# Reading a minibinder's interface with a bacterial LEA-2 domain protein

The target is a bacterial late embryogenesis abundant protein of the LEA-2 subgroup, or one domain of it: MFFSNVLCQDDFLKIECTVSPRSILQGNDGLLKIKIDVRSGIKISANPEFMIRLDENESLSFSKIFFAGSELNLPTTQEKEGIFLDPQKEIEVPFKLNESALIGSLTVSGEVIFTMLFQDNWSVKTTQKFTANFFSRRNYKIKKK

The starting design is a 64-residue minibinder: DEELIRKLIKEPRKFRRRVKILIILLRQNEESNNPEANRQLRKQLREQRQEVVRIFILLIRALQ

Predicted structure:
């Protein structure tokens, strides 16, 4: 039989995210990497501003919960309809795996908040969740070993 | 007027497409903890559906 092959939302903005390194000792730094692919036929507005909101997690420390696109140094282009993001570069958000972090498989998660402009000049503000897995390892230097 | 009727037949296509997009976005954002975004999506959905209805009424009147 047949299925609808594509959800329209998945065609507009594809978010891939990872944590580097994939295995982190308690107390050490990690890096959340987010790659955004924007489908042809839409643009991401720079105003209203693109935002990333990180979910709070007792095992993780971020410098802040909200990051604006301008803080993330996302490139922009000036066009007749306005200023739009060019997110070809991977977004990098540093964090610390707390010394008290849970051991095992953990996630870094949050959402992207953005406004997309369609070719008929119709704009829509929406959000899209992201999550990335990594492994938290015991740091024996912290625990007297 | 034949031009008016032709326009009124074609115009709802963009609004119906917008309605489909908004329904997909609402379904996907159902898991989001951003109630402002969901409220704006619902407002836009209502507005686009009203445009479809409005155009349909204008078409009926133009055919009479």
């Amino acid at each position: 039989m047949f299925f609808s092959n594509v959800l329209c939302q998945d065609d507009f903005l594809k978010i891939e995210c990872t944590v580097s390194p994939r295995s982190i000792l308690q107390g050490n730094d990690g890096l959340l990497k987010i790659k955004i692919d924007v489908r042809s036929g839409i643009k991401i507005s720079a105003n209203p501003e693109f935002m990333i909101r990180l979910d709070e997690n007792e095992s993780l420390s971020f410098s802040k919960i909200f990051f604006a696109g301008s803080e993330l140094n996302l490139p922009t282009t000036q066009e007749k309809e306005g200023i739009f993001l060019d997110p070809q570069k991977e977004i990098e958000v540093p964090f610390k795996l707390n010394e008290s972090a849970l051991i095992g498989s953990l996630t870094v998660s949050g959402e992207v908040i953005f406004t997309m402009l369609f070719q008929d000049n119709w704009s829509v503000k929406t959000t899209q969740k992201f999550t990335a897995n990594f492994f938290s390892r015991r740091n024996y230097k912290i625990k007297k070993k | 007027d034949e031009e008016l009727i032709r326009k009124l037949i074609k115009e709802p296509r963009k609004f119906r497409r917008r309605v489909k997009i908004l329904i997909i976005l609402l379904r996907q954002n159902e898991e989001s903890n951003n109630p402002e975004a969901n409220r704006q999506l619902r407002k836009q959905l209502r507005e686009q559906r009203q445009e479809v209805v409005r155009i349909f009424i204008l078409l009926i009147r133009a055919l009479q």

The site centres on a target strand running from Trp122 to Lys129, with Glu111, Met116, Phe118 and the loop residue Asp120 nearby. The binder meets it with two helices and the loop between them. All structures here are computer models, and every binding outcome is predicted from them rather than measured.

Each variant makes one swap in the binder and is compared with the running best, initially the starting design.

## 1. Position 25, glutamate

Leu25, in the first helix, rests against target Met116, Val124 and Thr126. What happens with glutamate in place of Leu25?

Prediction: Binding is much weaker, and the model finds no reliable docking arrangement. Burying a negative charge against this largely nonpolar patch is probably costly.

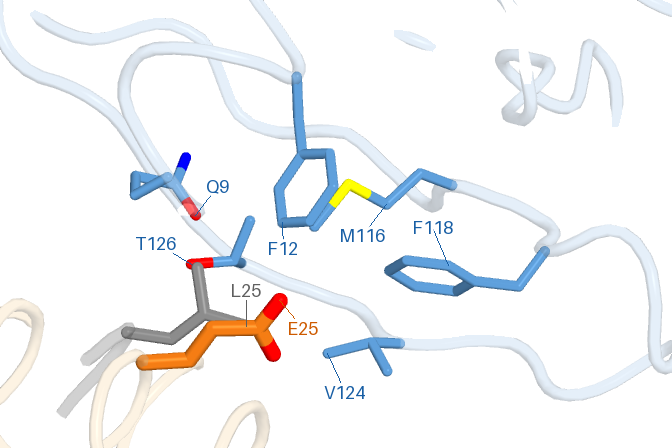
Glutamate in place of Leu25, overlaid on the earlier pose near Met116, Val124 and Thr126, with the old side chain gray, the new one orange and target residues blue. The close-ups each come from a single predicted structure, whose polar contacts are dashed; the text counts only contacts that most of the models share.

## 2. Position 29, threonine

Asn29, in the first helix, hydrogen-bonds to target Thr126 and Thr127, including the latter's backbone. How does threonine in place of Asn29 fare?

Prediction: Binding is reduced. Thr29 makes no lasting contact, and binder Glu31 and Ser32 lose their bonds to target Lys129 and Glu111, though new contacts form elsewhere. A short hydroxyl side chain apparently cannot replace the amide.

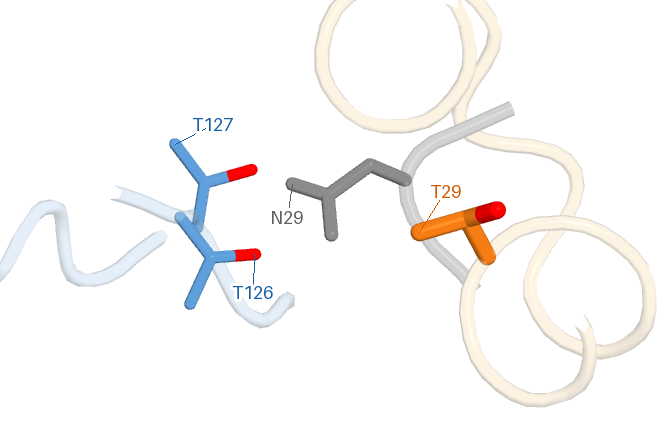
Threonine in place of Asn29, beside target Thr126 and Thr127.

## 3. Position 25, glycine

What does glycine in place of Leu25 do at the target's Met116, Val124 and Thr126 patch?

Prediction: Binding is greatly reduced, with no dependable pose. Glycine probably leaves the patch uncovered and may also loosen the helix.

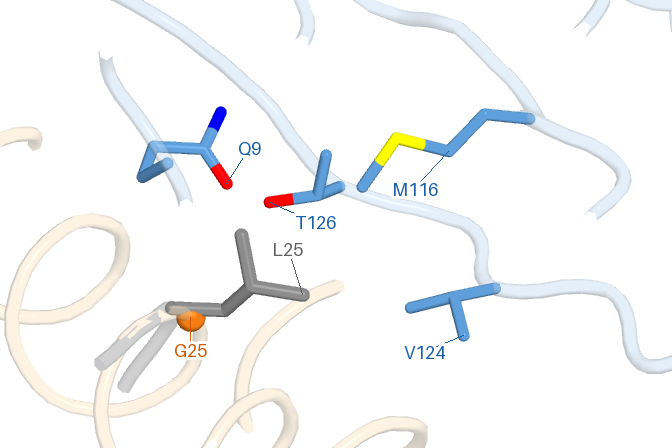
Glycine in place of Leu25, overlaid on the earlier pose near target Met116, Val124 and Thr126.

## 4. Position 25, threonine

Against the same patch, what is the effect of threonine in place of Leu25?

Prediction: Binding is weaker, and the placement is uncertain. The loss is smaller than with glutamate or glycine, perhaps because threonine offers some bulk without a charge.

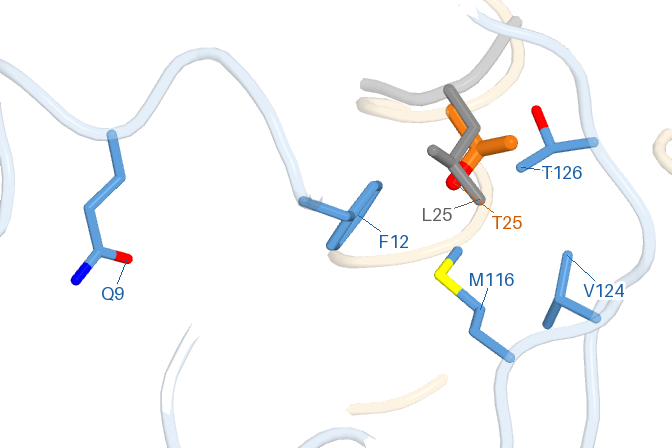
Threonine in place of Leu25, near target Met116, Val124 and Thr126.

## 5. Position 34, histidine

Asn34, in the loop, lies against target Thr127. What follows from histidine in place of Asn34?

Prediction: Binding is improved, and this variant becomes the running best. His34 touches target Ile113 as well as Thr127, so its ring probably helps by covering more surface. Hydrogen bonds also appear from binder Asn33's backbone to target Glu111, and from binder Gln44 to target Trp122.

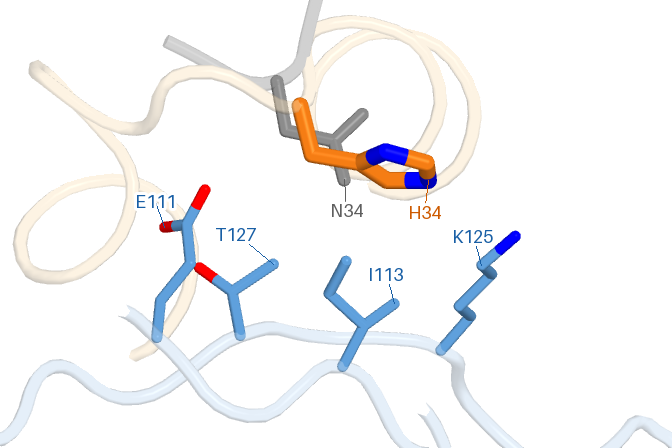
Histidine in place of Asn34, near target Glu111, Ile113 and Thr127.

## 6. Position 41, lysine

Leu41, in the second helix, only grazes target Val124, Lys125 and Thr126. How does lysine in place of Leu41 compare?

Prediction: Binding is far weaker, and the binder finds no settled position. A positive charge near target Lys125 may be unwelcome, or leucine may support the binder's own fold.

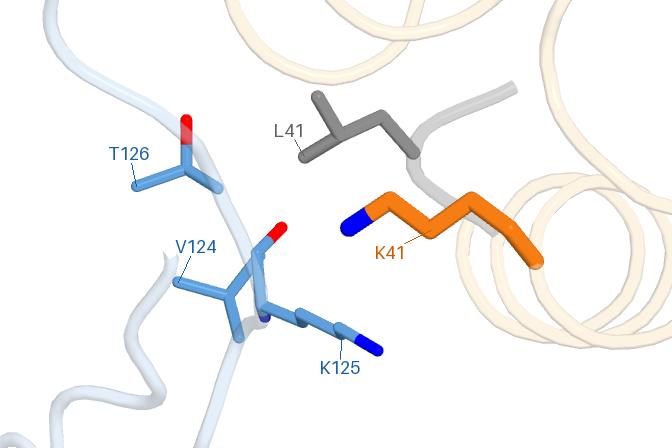
Lysine in place of Leu41, overlaid on the earlier pose near target Val124, Lys125 and Thr126.

## 7. Position 37, glycine

Ala37, in the second helix, lightly brushes target Lys125, Thr126 and Thr127. What happens with glycine in place of Ala37?

Prediction: Binding is reduced. Gly37 has no persistent contact, and binder Asn29 loses its hydrogen bonds to the strand, although His34 gains a bond to target Glu111. Less bulk and more flexibility may unsettle this region.

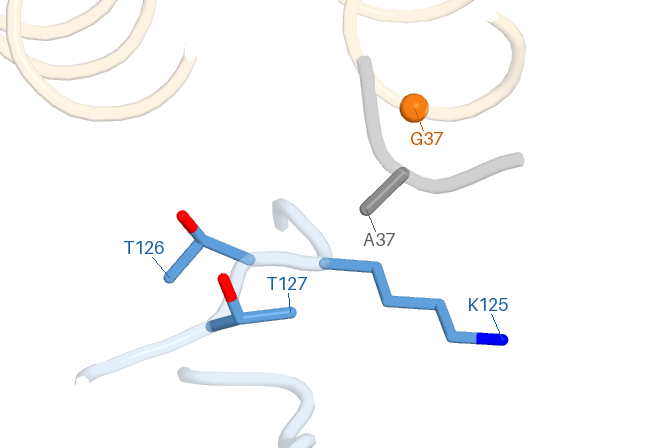
Glycine in place of Ala37, beside target Lys125, Thr126 and Thr127.

## 8. Position 41, tyrosine

Given leucine's light contact with target Val124, Lys125 and Thr126, what does tyrosine in place of Leu41 do?

Prediction: Binding drops sharply, with no reliable pose. Tyrosine is uncharged, so repulsion cannot explain both results here. The position may need a compact, nonpolar side chain to fit between the helices and the target.

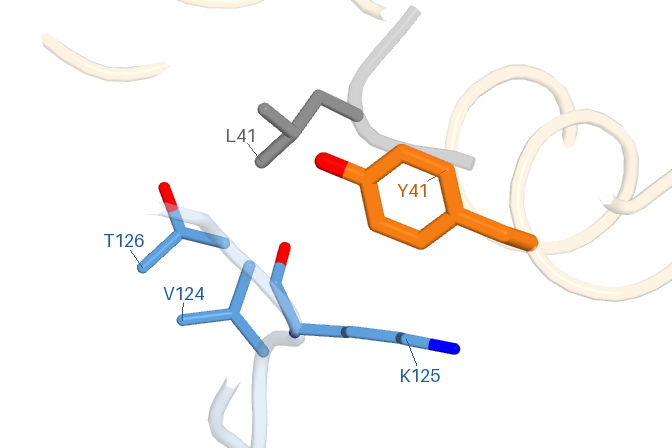
Tyrosine in place of Leu41, overlaid on the earlier pose near target Val124, Lys125 and Thr126.

## 9. Position 22, alanine

Leu22, in the first helix, sits against target Trp122 and Val124. What is the effect of alanine in place of Leu22?

Prediction: Binding is much weaker. Ala22 scarcely reaches Trp122, and binder Asn29 and Ser32 lose bonds to target Thr127 and Glu111. Binder Leu41 now touches Trp122, and new hydrogen bonds form elsewhere, but these apparently cannot replace the lost hydrophobic packing.

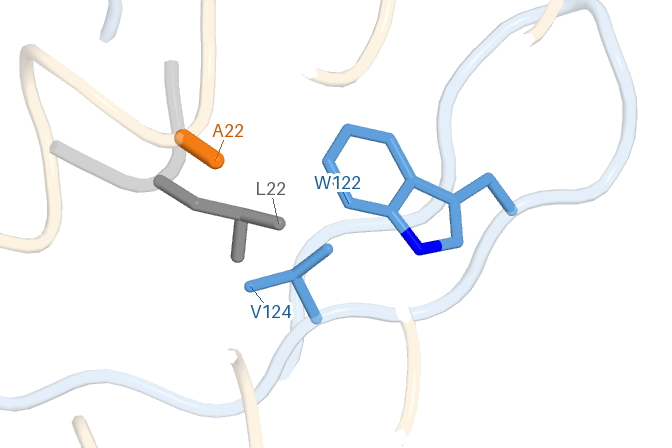
Alanine in place of Leu22, near target Trp122 and Val124.

## 10. Position 44, arginine

Gln44, in the second helix, hydrogen-bonds to target Trp122 and the backbone of Ser123. How does arginine in place of Gln44 fare?

Prediction: Binding is greatly reduced. Arg44 keeps the backbone bond but leans on Trp122 without bonding to it. Binder Asn29 and Ser32 lose bonds to target Thr127 and Glu111, while His34 engages Glu111. The longer, charged side chain may shift the binder along the strand.

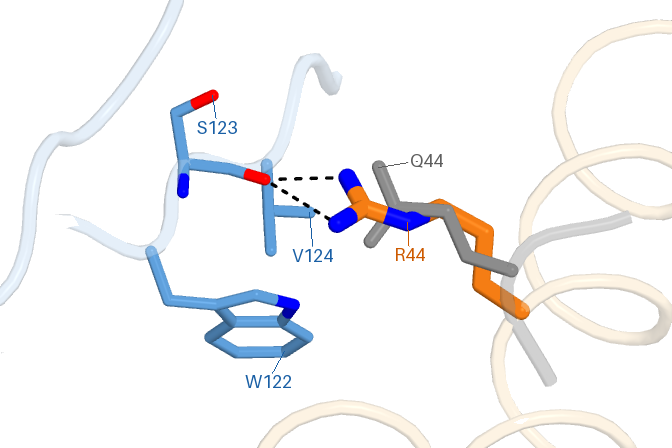
Arginine in place of Gln44, beside target Trp122, Ser123 and Val124.

## 11. Position 18, aspartate

Arg18, in the first helix, forms a salt bridge with target Asp120 and lies against Trp122. What follows from aspartate in place of Arg18?

Prediction: Binding is far weaker, and no convincing complex emerges. Reversing the charge probably turns attraction to Asp120 into repulsion.

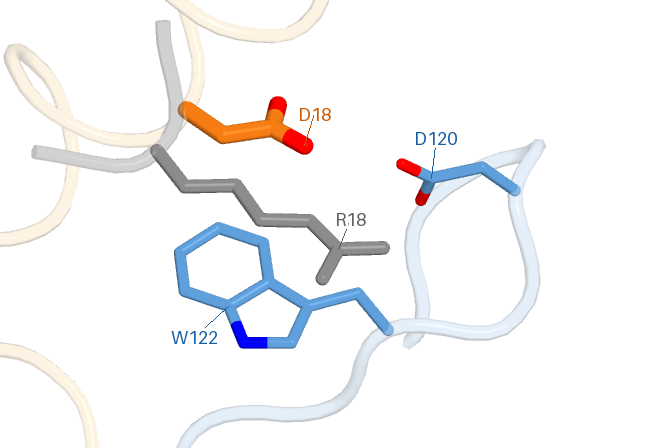
Aspartate in place of Arg18, overlaid on the earlier pose near target Asp120 and Trp122.

## 12. Position 29, valine

Asn29 hydrogen-bonds to target Thr126 and Thr127. What happens with valine in place of Asn29?

Prediction: Binding is greatly reduced, and the pose is unresolved. Valine resembles threonine in shape, but its side chain cannot hydrogen-bond at all, which may explain the larger loss.

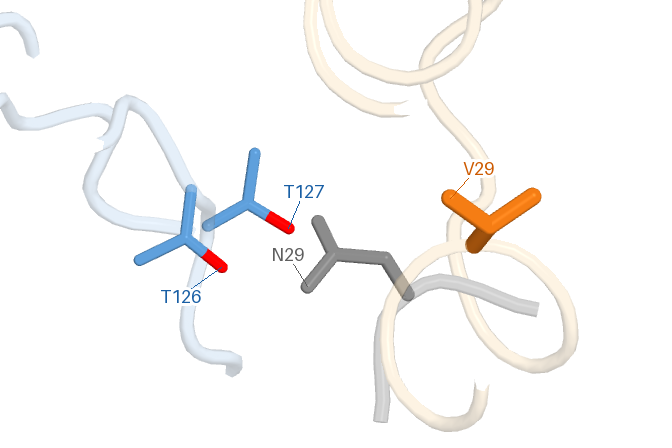
Valine in place of Asn29, overlaid on the earlier pose near target Thr126 and Thr127.

## 13. Position 12, leucine

Pro12, in the first helix, has no regular contact with the target. What does leucine in place of Pro12 do?

Prediction: Binding is stronger, and Leu12 joins His34 in the running best. Leucine also stays clear of the target, so contacts do not explain the gain. Removing proline may steady the helix.

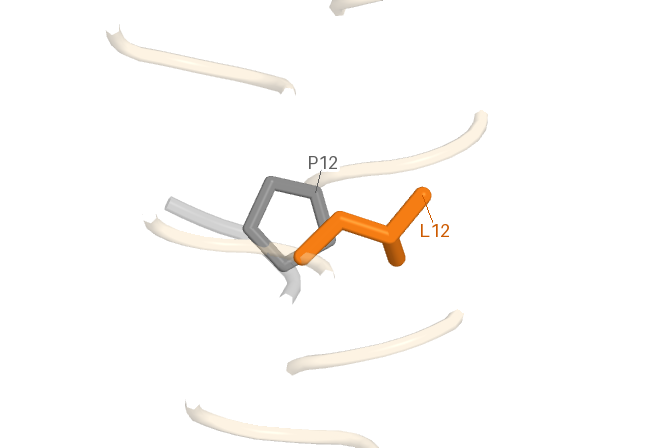
Leucine in place of Pro12, with no target residue close enough to show.

## 14. Position 32, threonine

Ser32, in the loop, hydrogen-bonds to target Glu111 and Thr127. How does threonine in place of Ser32 compare?

Prediction: Binding is weaker. Thr32 rests on target Lys129 without serine's bonds. Binder Asn33 loses its contacts with target Arg53 and Glu111, and Asn29 its bond to the Thr127 backbone. The added methyl group may force the loop to rearrange.

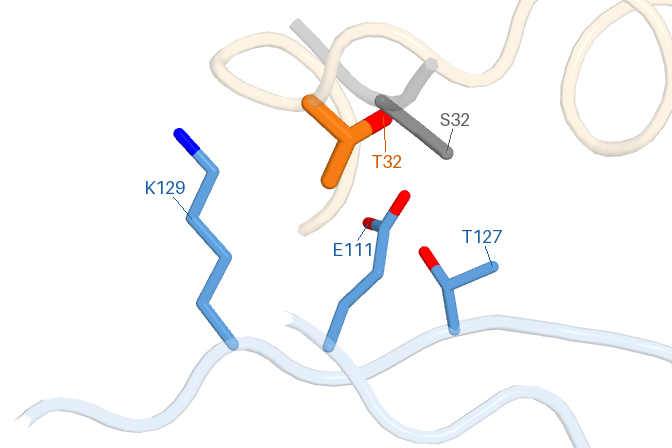
Threonine in place of Ser32, near target Glu111, Thr127 and Lys129.

## 15. Position 10, arginine

Lys10, in the first helix, makes no lasting target contact. What is the effect of arginine in place of Lys10?

Prediction: Binding is essentially unchanged, and Lys10 stays. Arginine keeps the charge and likewise stays off the target, which probably explains the tie.

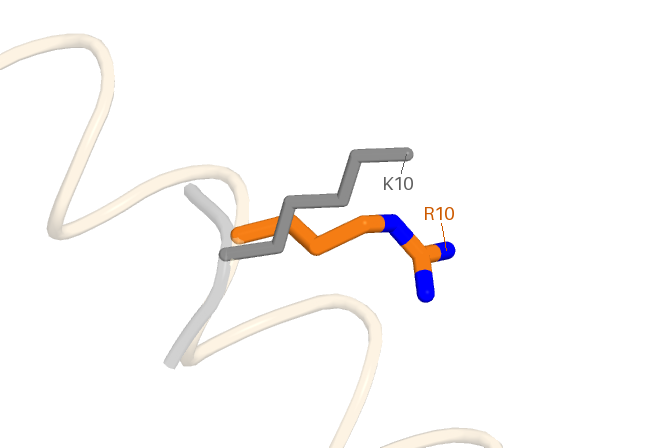
Arginine in place of Lys10, with no target residue near enough to draw.

## 16. Position 14, methionine

Lys14, in the first helix, just brushes target Asp120. What happens with methionine in place of Lys14?

Prediction: Binding is about the same, so the swap is not kept. Met14 lies against Asp120, and the lost charge seems to matter little here.

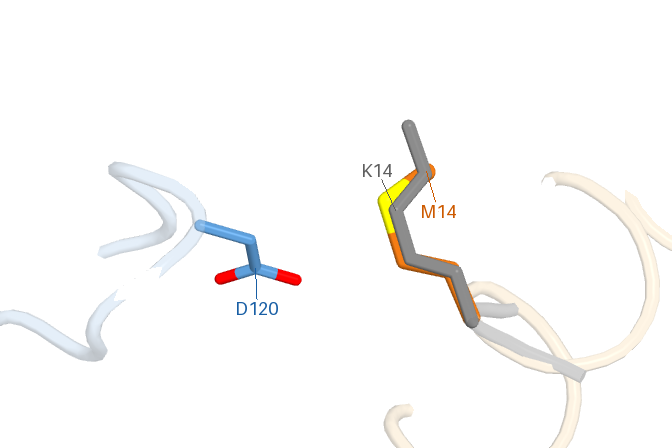
Methionine in place of Lys14, beside target Asp120.

## 17. Position 37, isoleucine

In the running best, Ala37 now rests on target Thr126. How does isoleucine in place of Ala37 fare?

Prediction: Binding is improved, and Ile37 is carried forward with Leu12 and His34. It sits against target Lys125, while His34 touches and hydrogen-bonds to target Glu111. Binder Ser32 loses its hydrogen bonds, and Asn33 leaves target Arg53. Together with the glycine result, this suggests that nonpolar bulk helps here, enough to outweigh those losses.

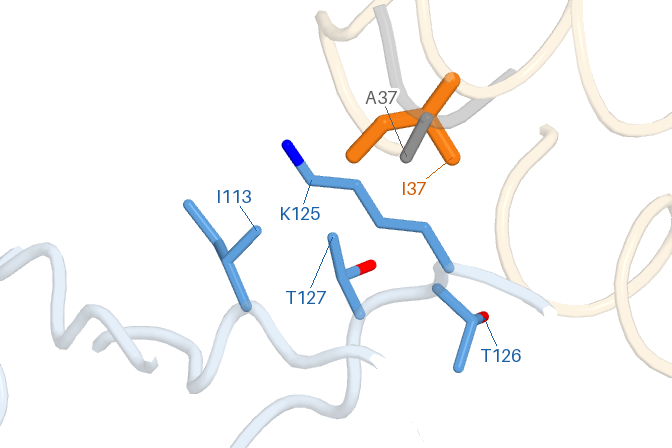
Isoleucine in place of Ala37, near target Ile113, Lys125, Thr126 and Thr127.

## 18. Position 14, methionine

With Ile37 present, Lys14 lies against target Asp120. What does methionine in place of Lys14 do in this setting?

Prediction: Binding is again about the same, and Lys14 remains. Methionine makes the same contact, suggesting that either long side chain serves.

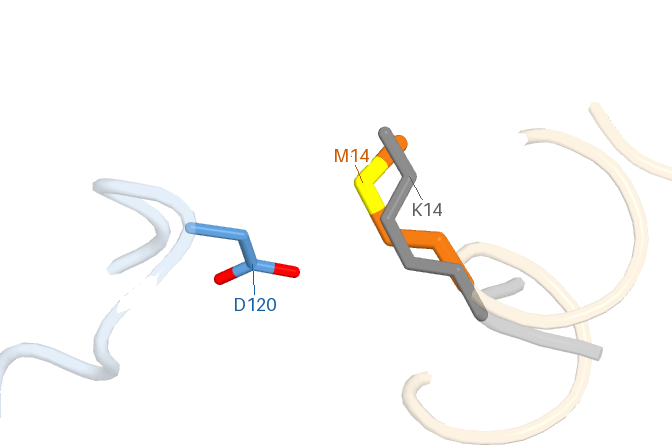
Methionine in place of Lys14 in the Ile37 design, beside target Asp120.

## 19. Position 18, alanine

Arg18 still pairs with target Asp120 and rests on Trp122. What follows from alanine in place of Arg18?

Prediction: Binding is reduced. Ala18 touches Trp122, but the salt bridge is gone, as is binder Asn29's bond to the target Thr127 backbone. The loss is milder than with aspartate in an earlier design, consistent with removing an attraction without adding repulsion.

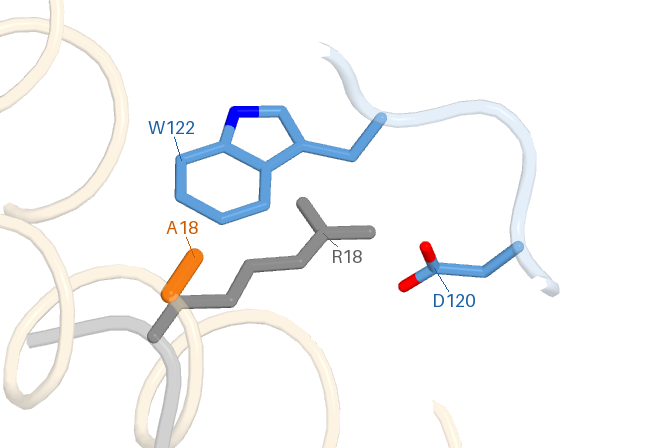
Alanine in place of Arg18, near target Asp120 and Trp122.

## The resulting design

The overall best is variant 17, carrying Leu12, His34 and Ile37: DEELIRKLIKELRKFRRRVKILIILLRQNEESNHPEINRQLRKQLREQRQEVVRIFILLIRALQ

Its predicted binding is much stronger than the starting design's, and its interface is modelled with confidence.

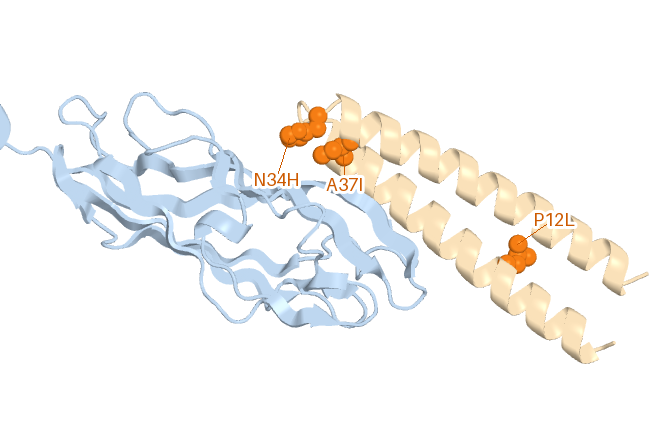
The whole final complex, with the target pale blue, the binder pale orange and side chains that differ from the start as orange spheres.

## What this target wants

The predictions favor a hydrophobic centre. Binder Leu22 covers target Trp122, and Leu25 covers Phe12, Met116, Val124 and Thr126. Ile21, never swapped, lies alongside on target Phe12, Phe118 and Trp122.

Around that centre, they favor specific polar partners: a positive Arg18 for target Asp120, the Asn29 amide for Thr126 and Thr127, and Gln44 for the Ser123 backbone. A histidine ring at 34 suits target Glu111, Ile113 and Thr127, and nonpolar bulk at 37 suits the flank of Lys125. Away from the target, leucine is preferred to proline at 12, while positions 10 and 14 tolerate the swaps tried.

The predictions argue against shrinking Leu22 or Leu25, charging position 25, removing or reversing the charge at 18, and using glycine at 37. They also disfavor threonine or valine at 29, threonine at 32 and arginine at 44. Leucine is favored over lysine and tyrosine at 41, a reminder that a residue can matter even when it hardly meets the target.